Mutating a minibinder against an SRPBCC family protein

The target, an SRPBCC family protein from Alphaproteobacteria: MSVQISVTEYIDAPAARVFDTAASIDARTLIQKHGPLPAILDVDGHDAPWSTIGEVRRHKLSDKSSVREELIGFTPEKTFAYRLTEFTGLFAPLVAEARADWHFTQRASGRTRIDWTYVFTPAGALAEPFLWFIVKLFWPGYLKSALARVKEKAEQDEAPSSAARQENDI

The starting design, a 65-residue minibinder: QPPYYYTEEEYERYLRRGLEEARRNPEAAAALVGGAEGEDADSELAFQIYLRYINEVNERYRRQQ

This is the structural model for those sequences.
Amino acid sequence: MSVQISVTEYIDAPAARVFDTAASIDARTLIQKHGPLPAILDVDGHDAPWSTIGEVRRHKLSDKSSVREELIGFTPEKTFAYRLTEFTGLFAPLVAEARADWHFTQRASGRTRIDWTYVFTPAGALAEPFLWFIVKLFWPGYLKSALARVKEKAEQDEAPSSAARQENDI
Amino acid sequence: QPPYYYTEEEYERYLRRGLEEARRNPEAAAALVGGAEGEDADSELAFQIYLRYINEVNERYRRQQ
């Protein structure tokens, strides 16, 4: 049936700030190449946070594939969710659709916990084992690296880590 | 309008029930947290209840297709 994966991150910022950061971050910054998994190179209409359930965007990826993304849930400071369909490239024979949820909870000391969950529906029974291996092997790192970028951006209001980026001057 | 999406109130109610069940069945709760301890166990328990809830939501969505 479905292949599910979740990752968790703790961010030292209020839920309102973390949510706004995650919902507004440029997808091309957020999703970068990870192992065999592609980066987002272009997003049609992704200039601002999503505002209306049913709104659709298209992602073009570094492996020349694409996917359609539809906003299916949006509760400020709490959650947003989207549905991915019309995969092309290597995922087309593997995935009929996916759903993803970002869930934000404010925990002890004003920290925010993000839980980011993907649920993939395989294209069919023959696709399921291949999809299962790809997701279990690579998706956690793909999402964790993206959450690290959200964490860094959300925490920059306090400006404690700007020196850590000077290594990129080489 | 069919809800593919859960509400905060629905989730909070489900979470509260799940935490109460965990207090009544500590052996089942320990299985859910998988060896986590302290505050990490509390967070992991809450997350496992959330996952159970979202799996039920996704199953409901799948049946509507």

The site lies mainly on the target's β-strands. From the binder's third helix, F47 rests against target R113 and D115, Y50 meets target H103, and N58 hydrogen-bonds to target R99. Y5, in a binder loop, lies against target I72.

All structures and outcomes here are computed predictions, not experimental measurements. Each step mutates the baseline, meaning the best design so far, and is compared with it. Residues belong to the binder unless marked as the target's.

Step 1. Binding is evaluated for E8R/R62N, which is predicted to help. In the first helix, E8 has no lasting partner, whereas R8 reaches target T75. In the third helix, position 62 goes from grazing target S2 to grazing target E97. Elsewhere, Y4 settles against target I72 and Y11 against target K78. This step cannot divide the credit, and both mutations enter the baseline.

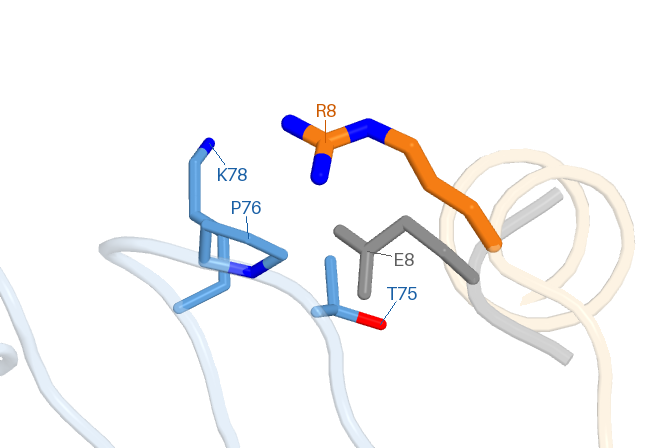
E8R near target T75, P76 and K78, with the old binder laid onto the new pose, the old side chain gray, the new one orange and target residues blue. Here and below, any dashes link polar atoms that lie close in one sampled model; some don't hold up in repeat predictions, and the text doesn't count them.

Step 2. Against the target, the R8Y/E44F variant is predicted to perform far worse than the baseline. Aromatic rings replace both the arginine on target T75 and a third-helix glutamate that forms a salt bridge with target R113. The variant cannot be placed reliably, and either mutation could be responsible.

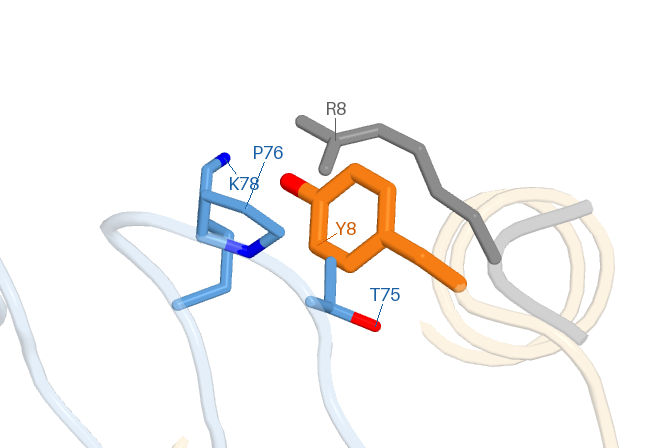
R8Y near target T75, P76 and K78, overlaid on the earlier pose.

Step 3. For N62R, the predicted consequence for complex formation is a gain. N62 only brushes target E97, and the restored arginine only brushes target T121, so these contacts explain little, although Y50 gains a hydrogen bond to target T79. The reversion is kept. The baseline now differs from the start by E8R alone, which identifies that mutation as the useful half of step 1.

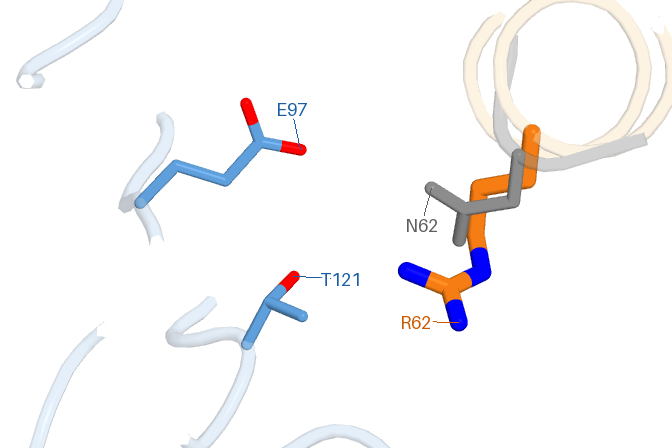
N62R with target E97 and T121.

Step 4. With Y5R/D40N, modelled binding weakens sharply. In the baseline, Y5 lies against target I53 and I72 and hydrogen-bonds to target E70, while D40 in the third helix pairs with target R107. No dependable pose emerges. Putting a charge beside two isoleucines and neutralizing half of a salt bridge are both plausible costs.

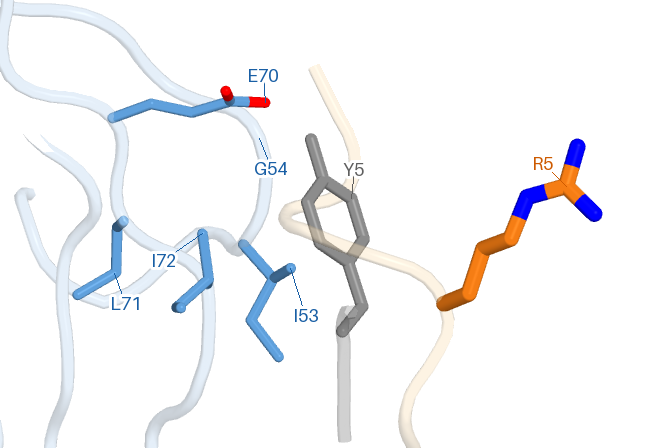
Y5R near target I53, E70 and I72, overlaid on the earlier pose.

Step 5. Binding is evaluated for E44Y, which is predicted to hurt greatly. Tyrosine cannot reproduce the glutamate's salt bridge to target R113, and the binder's placement becomes uncertain. Lost charge and added bulk may both matter, which suggests that E44F could account for much of step 2.

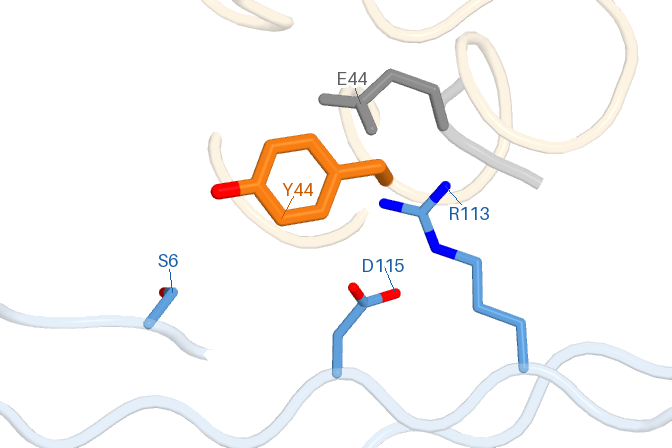
E44Y with target S6, R113 and D115.

Step 6. The E39L/L51M variant performs far below the baseline in the prediction. Both positions lie in the third helix. E39 forms a salt bridge with target R107 and hydrogen bonds to the target loop at A108 and S109, while L51 rests on target T117. Leucine cannot supply those polar bonds, but with two mutations and no trustworthy pose, the cause stays open.

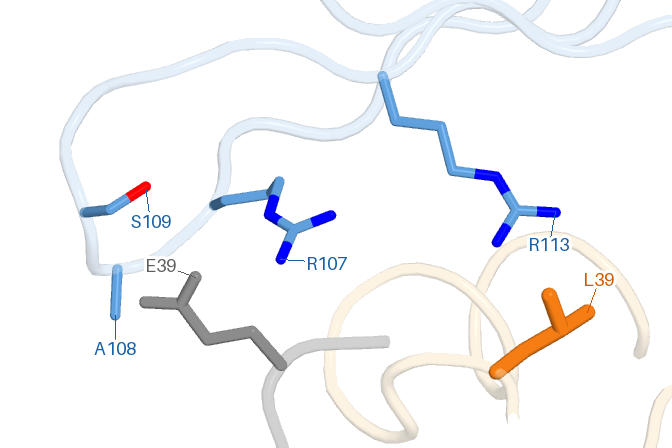
E39L near target R107, A108, S109 and R113, overlaid on the earlier pose.

Step 7. For E39H, the computed effect on complex formation is a large loss, with no clear binding arrangement. Histidine is polar but lacks a negative charge. The likely lesson is that a carboxylate suits this spot, since it can both pair with target R107 and accept hydrogen bonds from the target's backbone.

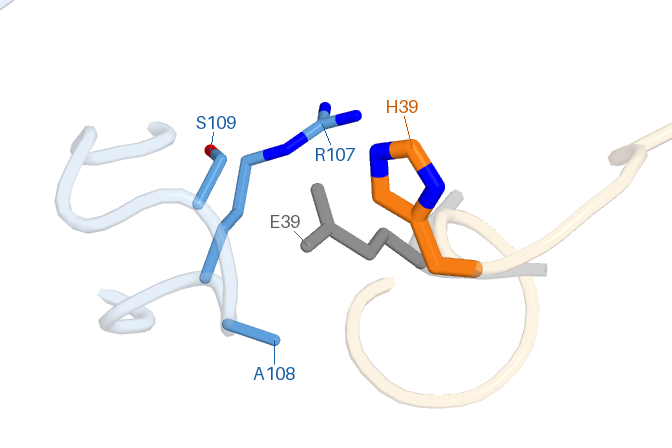
E39H near target R107, A108 and S109, overlaid on the earlier pose.

Step 8. With Y4D/S43Y, predicted binding falls steeply. Loop residue Y4 leans on target I72 and R83 and hydrogen-bonds to the latter. S43, in the third helix, fits against target T105 and R113. The variant finds no convincing pose, perhaps because aspartate offers less packing surface, or because tyrosine crowds a space suited to serine.

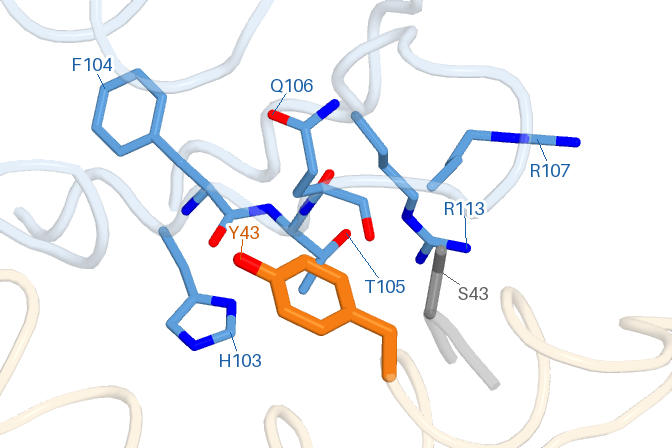
S43Y near target H103, T105, R107 and R113, overlaid on the earlier pose.

Step 9. Binding is evaluated for N58F, which is expected to do considerable harm. N58 lies against target R99 and hydrogen-bonds to it, while the variant's position is unresolved. A phenyl ring is larger and cannot make that bond, so a compact polar group probably fits better.

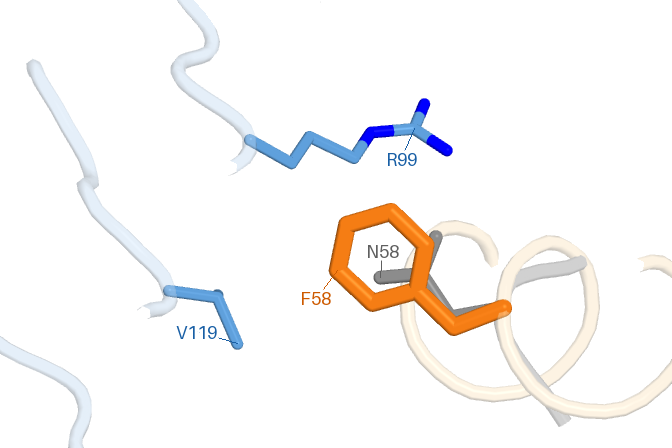
N58F near target R99 and V119, overlaid on the earlier pose.

Step 10. Against the target, D40Q/Y50T is predicted to fare far worse than the baseline. Glutamine removes the charge facing target R107. Threonine removes a ring that spans target T79, D101 and H103, along with a hydroxyl positioned to bond with the first two. The new contacts cannot be read with confidence, and the two effects are not separated here.

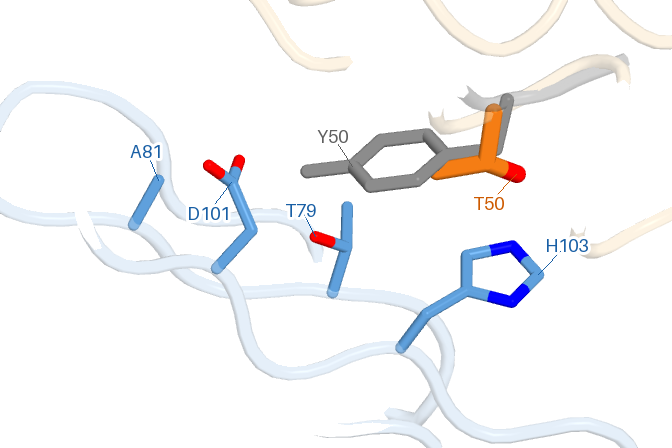
Y50T near target T79, A81, D101 and H103, overlaid on the earlier pose.

Step 11. For D40Q alone, the predicted consequence is a loss. Q40 hydrogen-bonds to target Y10 and R107, but the salt bridge is gone and Y4 leaves target I72. Neutral hydrogen bonds appear not to make up for the charge pair. The drop is smaller than in step 10, suggesting that Y50T carries its own cost. The baseline remains that of step 3.

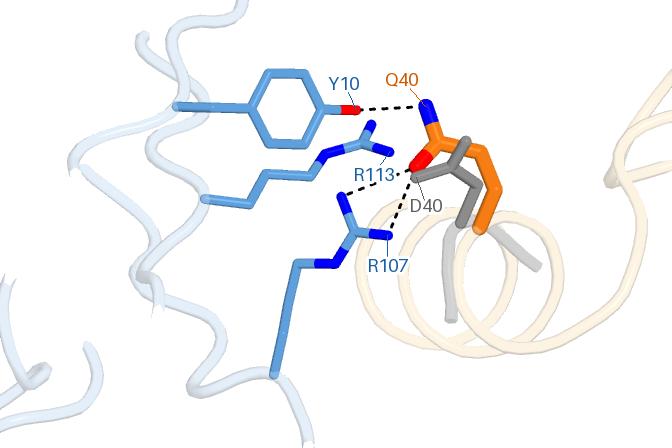
D40Q with target Y10, R107 and R113.

Step 12. With Y6E, computed binding weakens greatly. Loop residue Y6 covers target G73 and A81, and its backbone hydrogen-bonds to that of target I72. The variant has no reliable placement, possibly because a carboxylate is costly to bury against this small nonpolar patch.

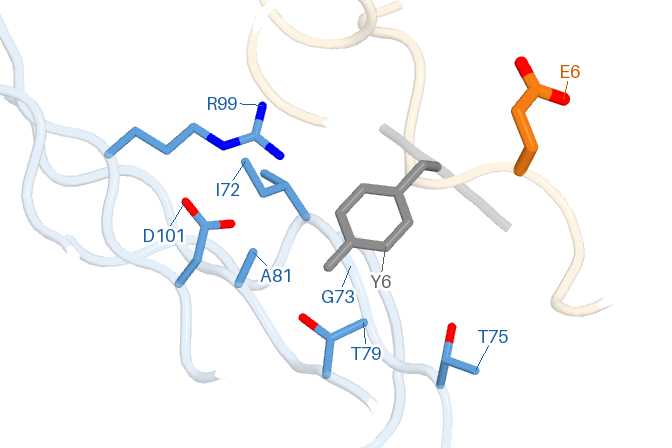
Y6E with target I72, G73, T75 and A81.

Step 13. Binding is evaluated for Y6L/N58D, which is predicted to help. D58 stays against target R99 and now forms salt bridges with target R83 and R99. L6 trades the tyrosine's contacts for a backbone hydrogen bond to target T75, and Y5 loses its contacts with target E70 and I72. The new charge pairs are an appealing explanation, but neither mutation is tested alone. Both join the baseline.

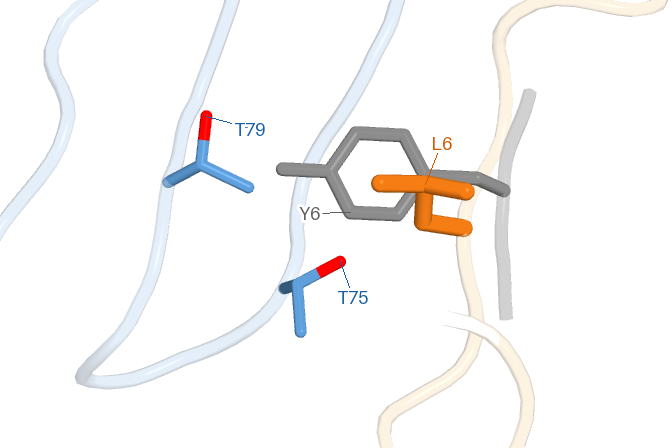
Y6L near target T75 and T79, with the old binder laid onto the new pose.

Step 14. The R8E variant is predicted to perform far worse than the baseline, and its pose is uncertain. R8 hydrogen-bonds to the backbone of target P76 but sits near the like-charged target K78, so charge alone would favor glutamate. Arginine's reach and ability to donate hydrogen bonds seem to matter more.

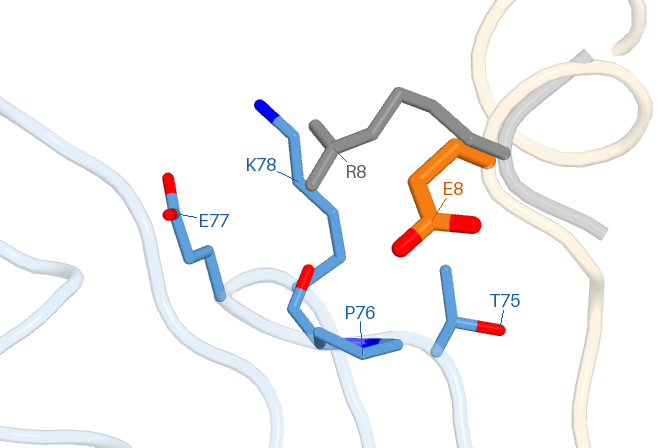
R8E near target T75, P76, E77 and K78, overlaid on the earlier pose.

Step 15. For Y50R/Y61R, the modelled effect on complex formation is a large loss. Y50 covers target T79, D101 and H103, and Y61, further along the helix, rests on target R83. No credible pose remains. Removing the ring at 50 could be responsible, as could placing a positive charge at 61 beside a target arginine.

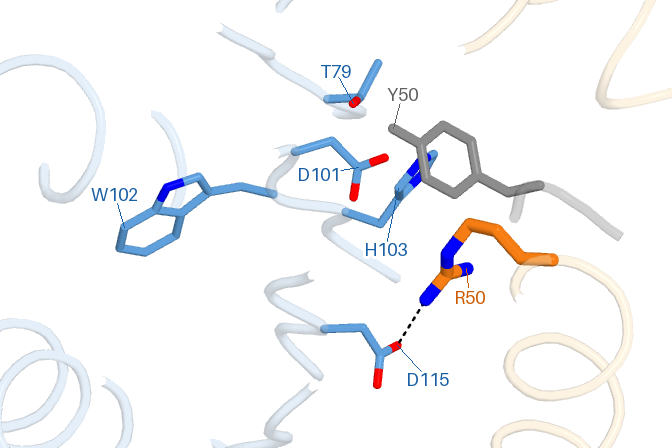
Y50R with target T79, D101, H103 and D115.

Step 16. With E39D/E44P, predicted binding weakens. The shorter D39 only skims target R107, losing the salt bridge and the bonds to the target loop. P44 touches target R113 but cannot pair with its charge, and proline may also strain the helix. New packing of D40 on target R107 and L51 on target Q4 apparently does not compensate, and the pair is dropped.

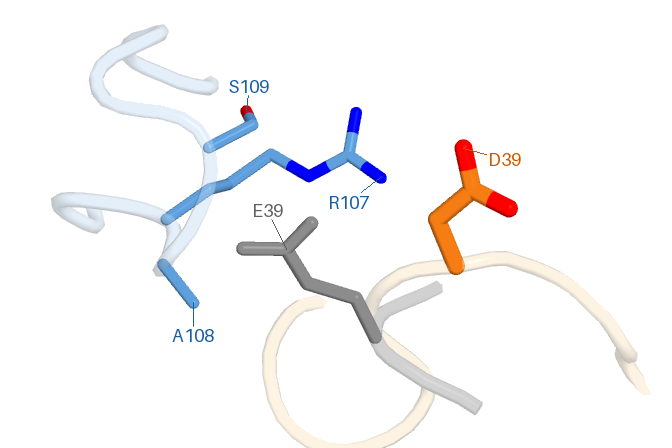
E39D with target R107, A108 and S109.

Step 17. Binding is evaluated for A46R, which is predicted to help. In the third helix, A46 has only glancing contact with target H103, and R46 is similarly marginal against target H103 and T105. Y5 regains its packing on target I72, but the local contacts do not explain the gain. A46R is carried forward.

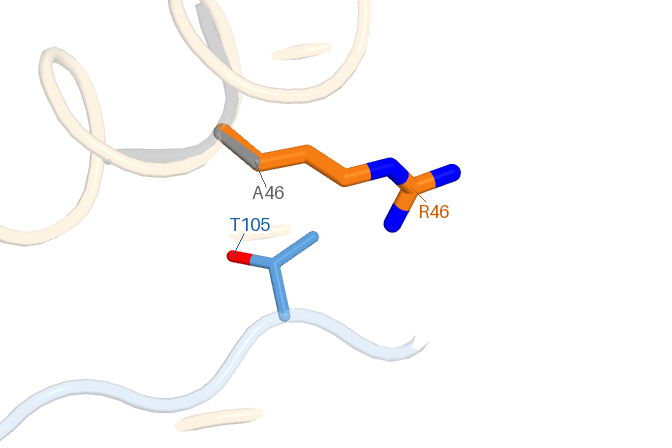
A46R with target T105.

Step 18. Against the target, the E39D variant is predicted to perform on par with the baseline. This time aspartate keeps the salt bridge to target R107 and the bond to the backbone of target A108, losing only the bond to target S109. That points to E44P as the likelier problem in step 16, although the baseline has since gained A46R. E39 stays.

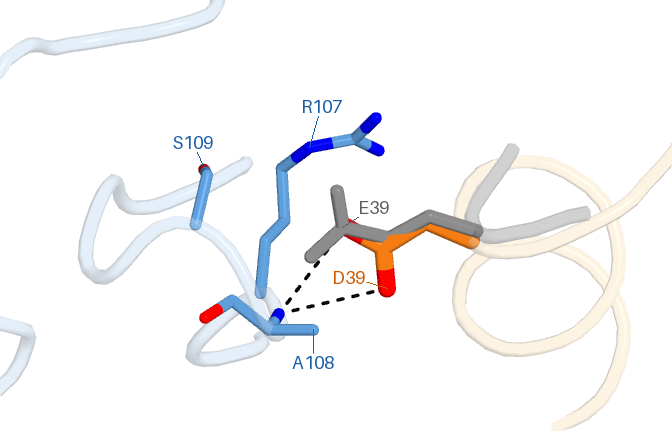
E39D beside target R107, A108 and S109.

The best design carries Y6L/E8R/A46R/N58D, has a confidently modelled interface, and is predicted to bind far better than the start: QPPYYLTREEYERYLRRGLEEARRNPEAAAALVGGAEGEDADSELRFQIYLRYINEVDERYRRQQ

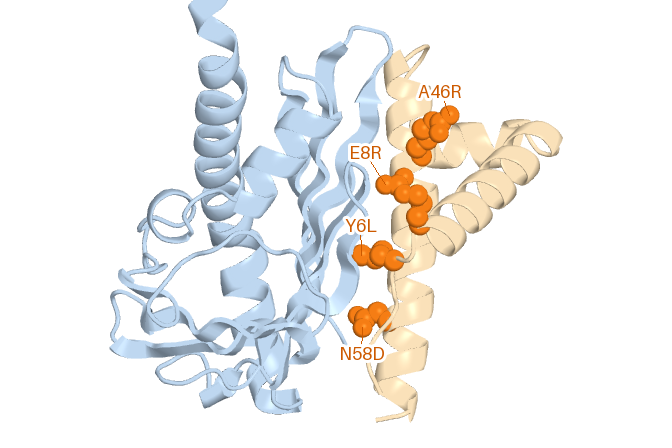
The whole final complex, with the target pale blue, the binder pale orange and side chains that differ from the start as orange spheres.

Against this target, the predictions favor acidic side chains along the third helix, facing the target's arginines. Glutamate or aspartate at 39 and aspartate at 40 engage target R107, E44 pairs with target R113, and D58 bridges target R83 and R99. Between them, F47 rests on target D115, and Y50 offers both a ring and a hydroxyl to the patch around target T79, D101 and H103.

Near the binder's N-terminus, they favor arginine at 8 for target T75 and P76, with uncharged packing residues in the preceding loop, such as tyrosine at 5 and leucine or tyrosine at 6. Arginine is also preferred at the peripheral positions 46 and 62, for reasons the contacts leave unclear.

The predictions disfavor removing the negative charge at 39, 40 or 44, placing an aromatic ring at 44 or 58, and putting glutamate at 6 or 8. Replacing Y4, Y5, S43, Y50 or Y61 also looks risky, though that evidence comes only from paired mutations.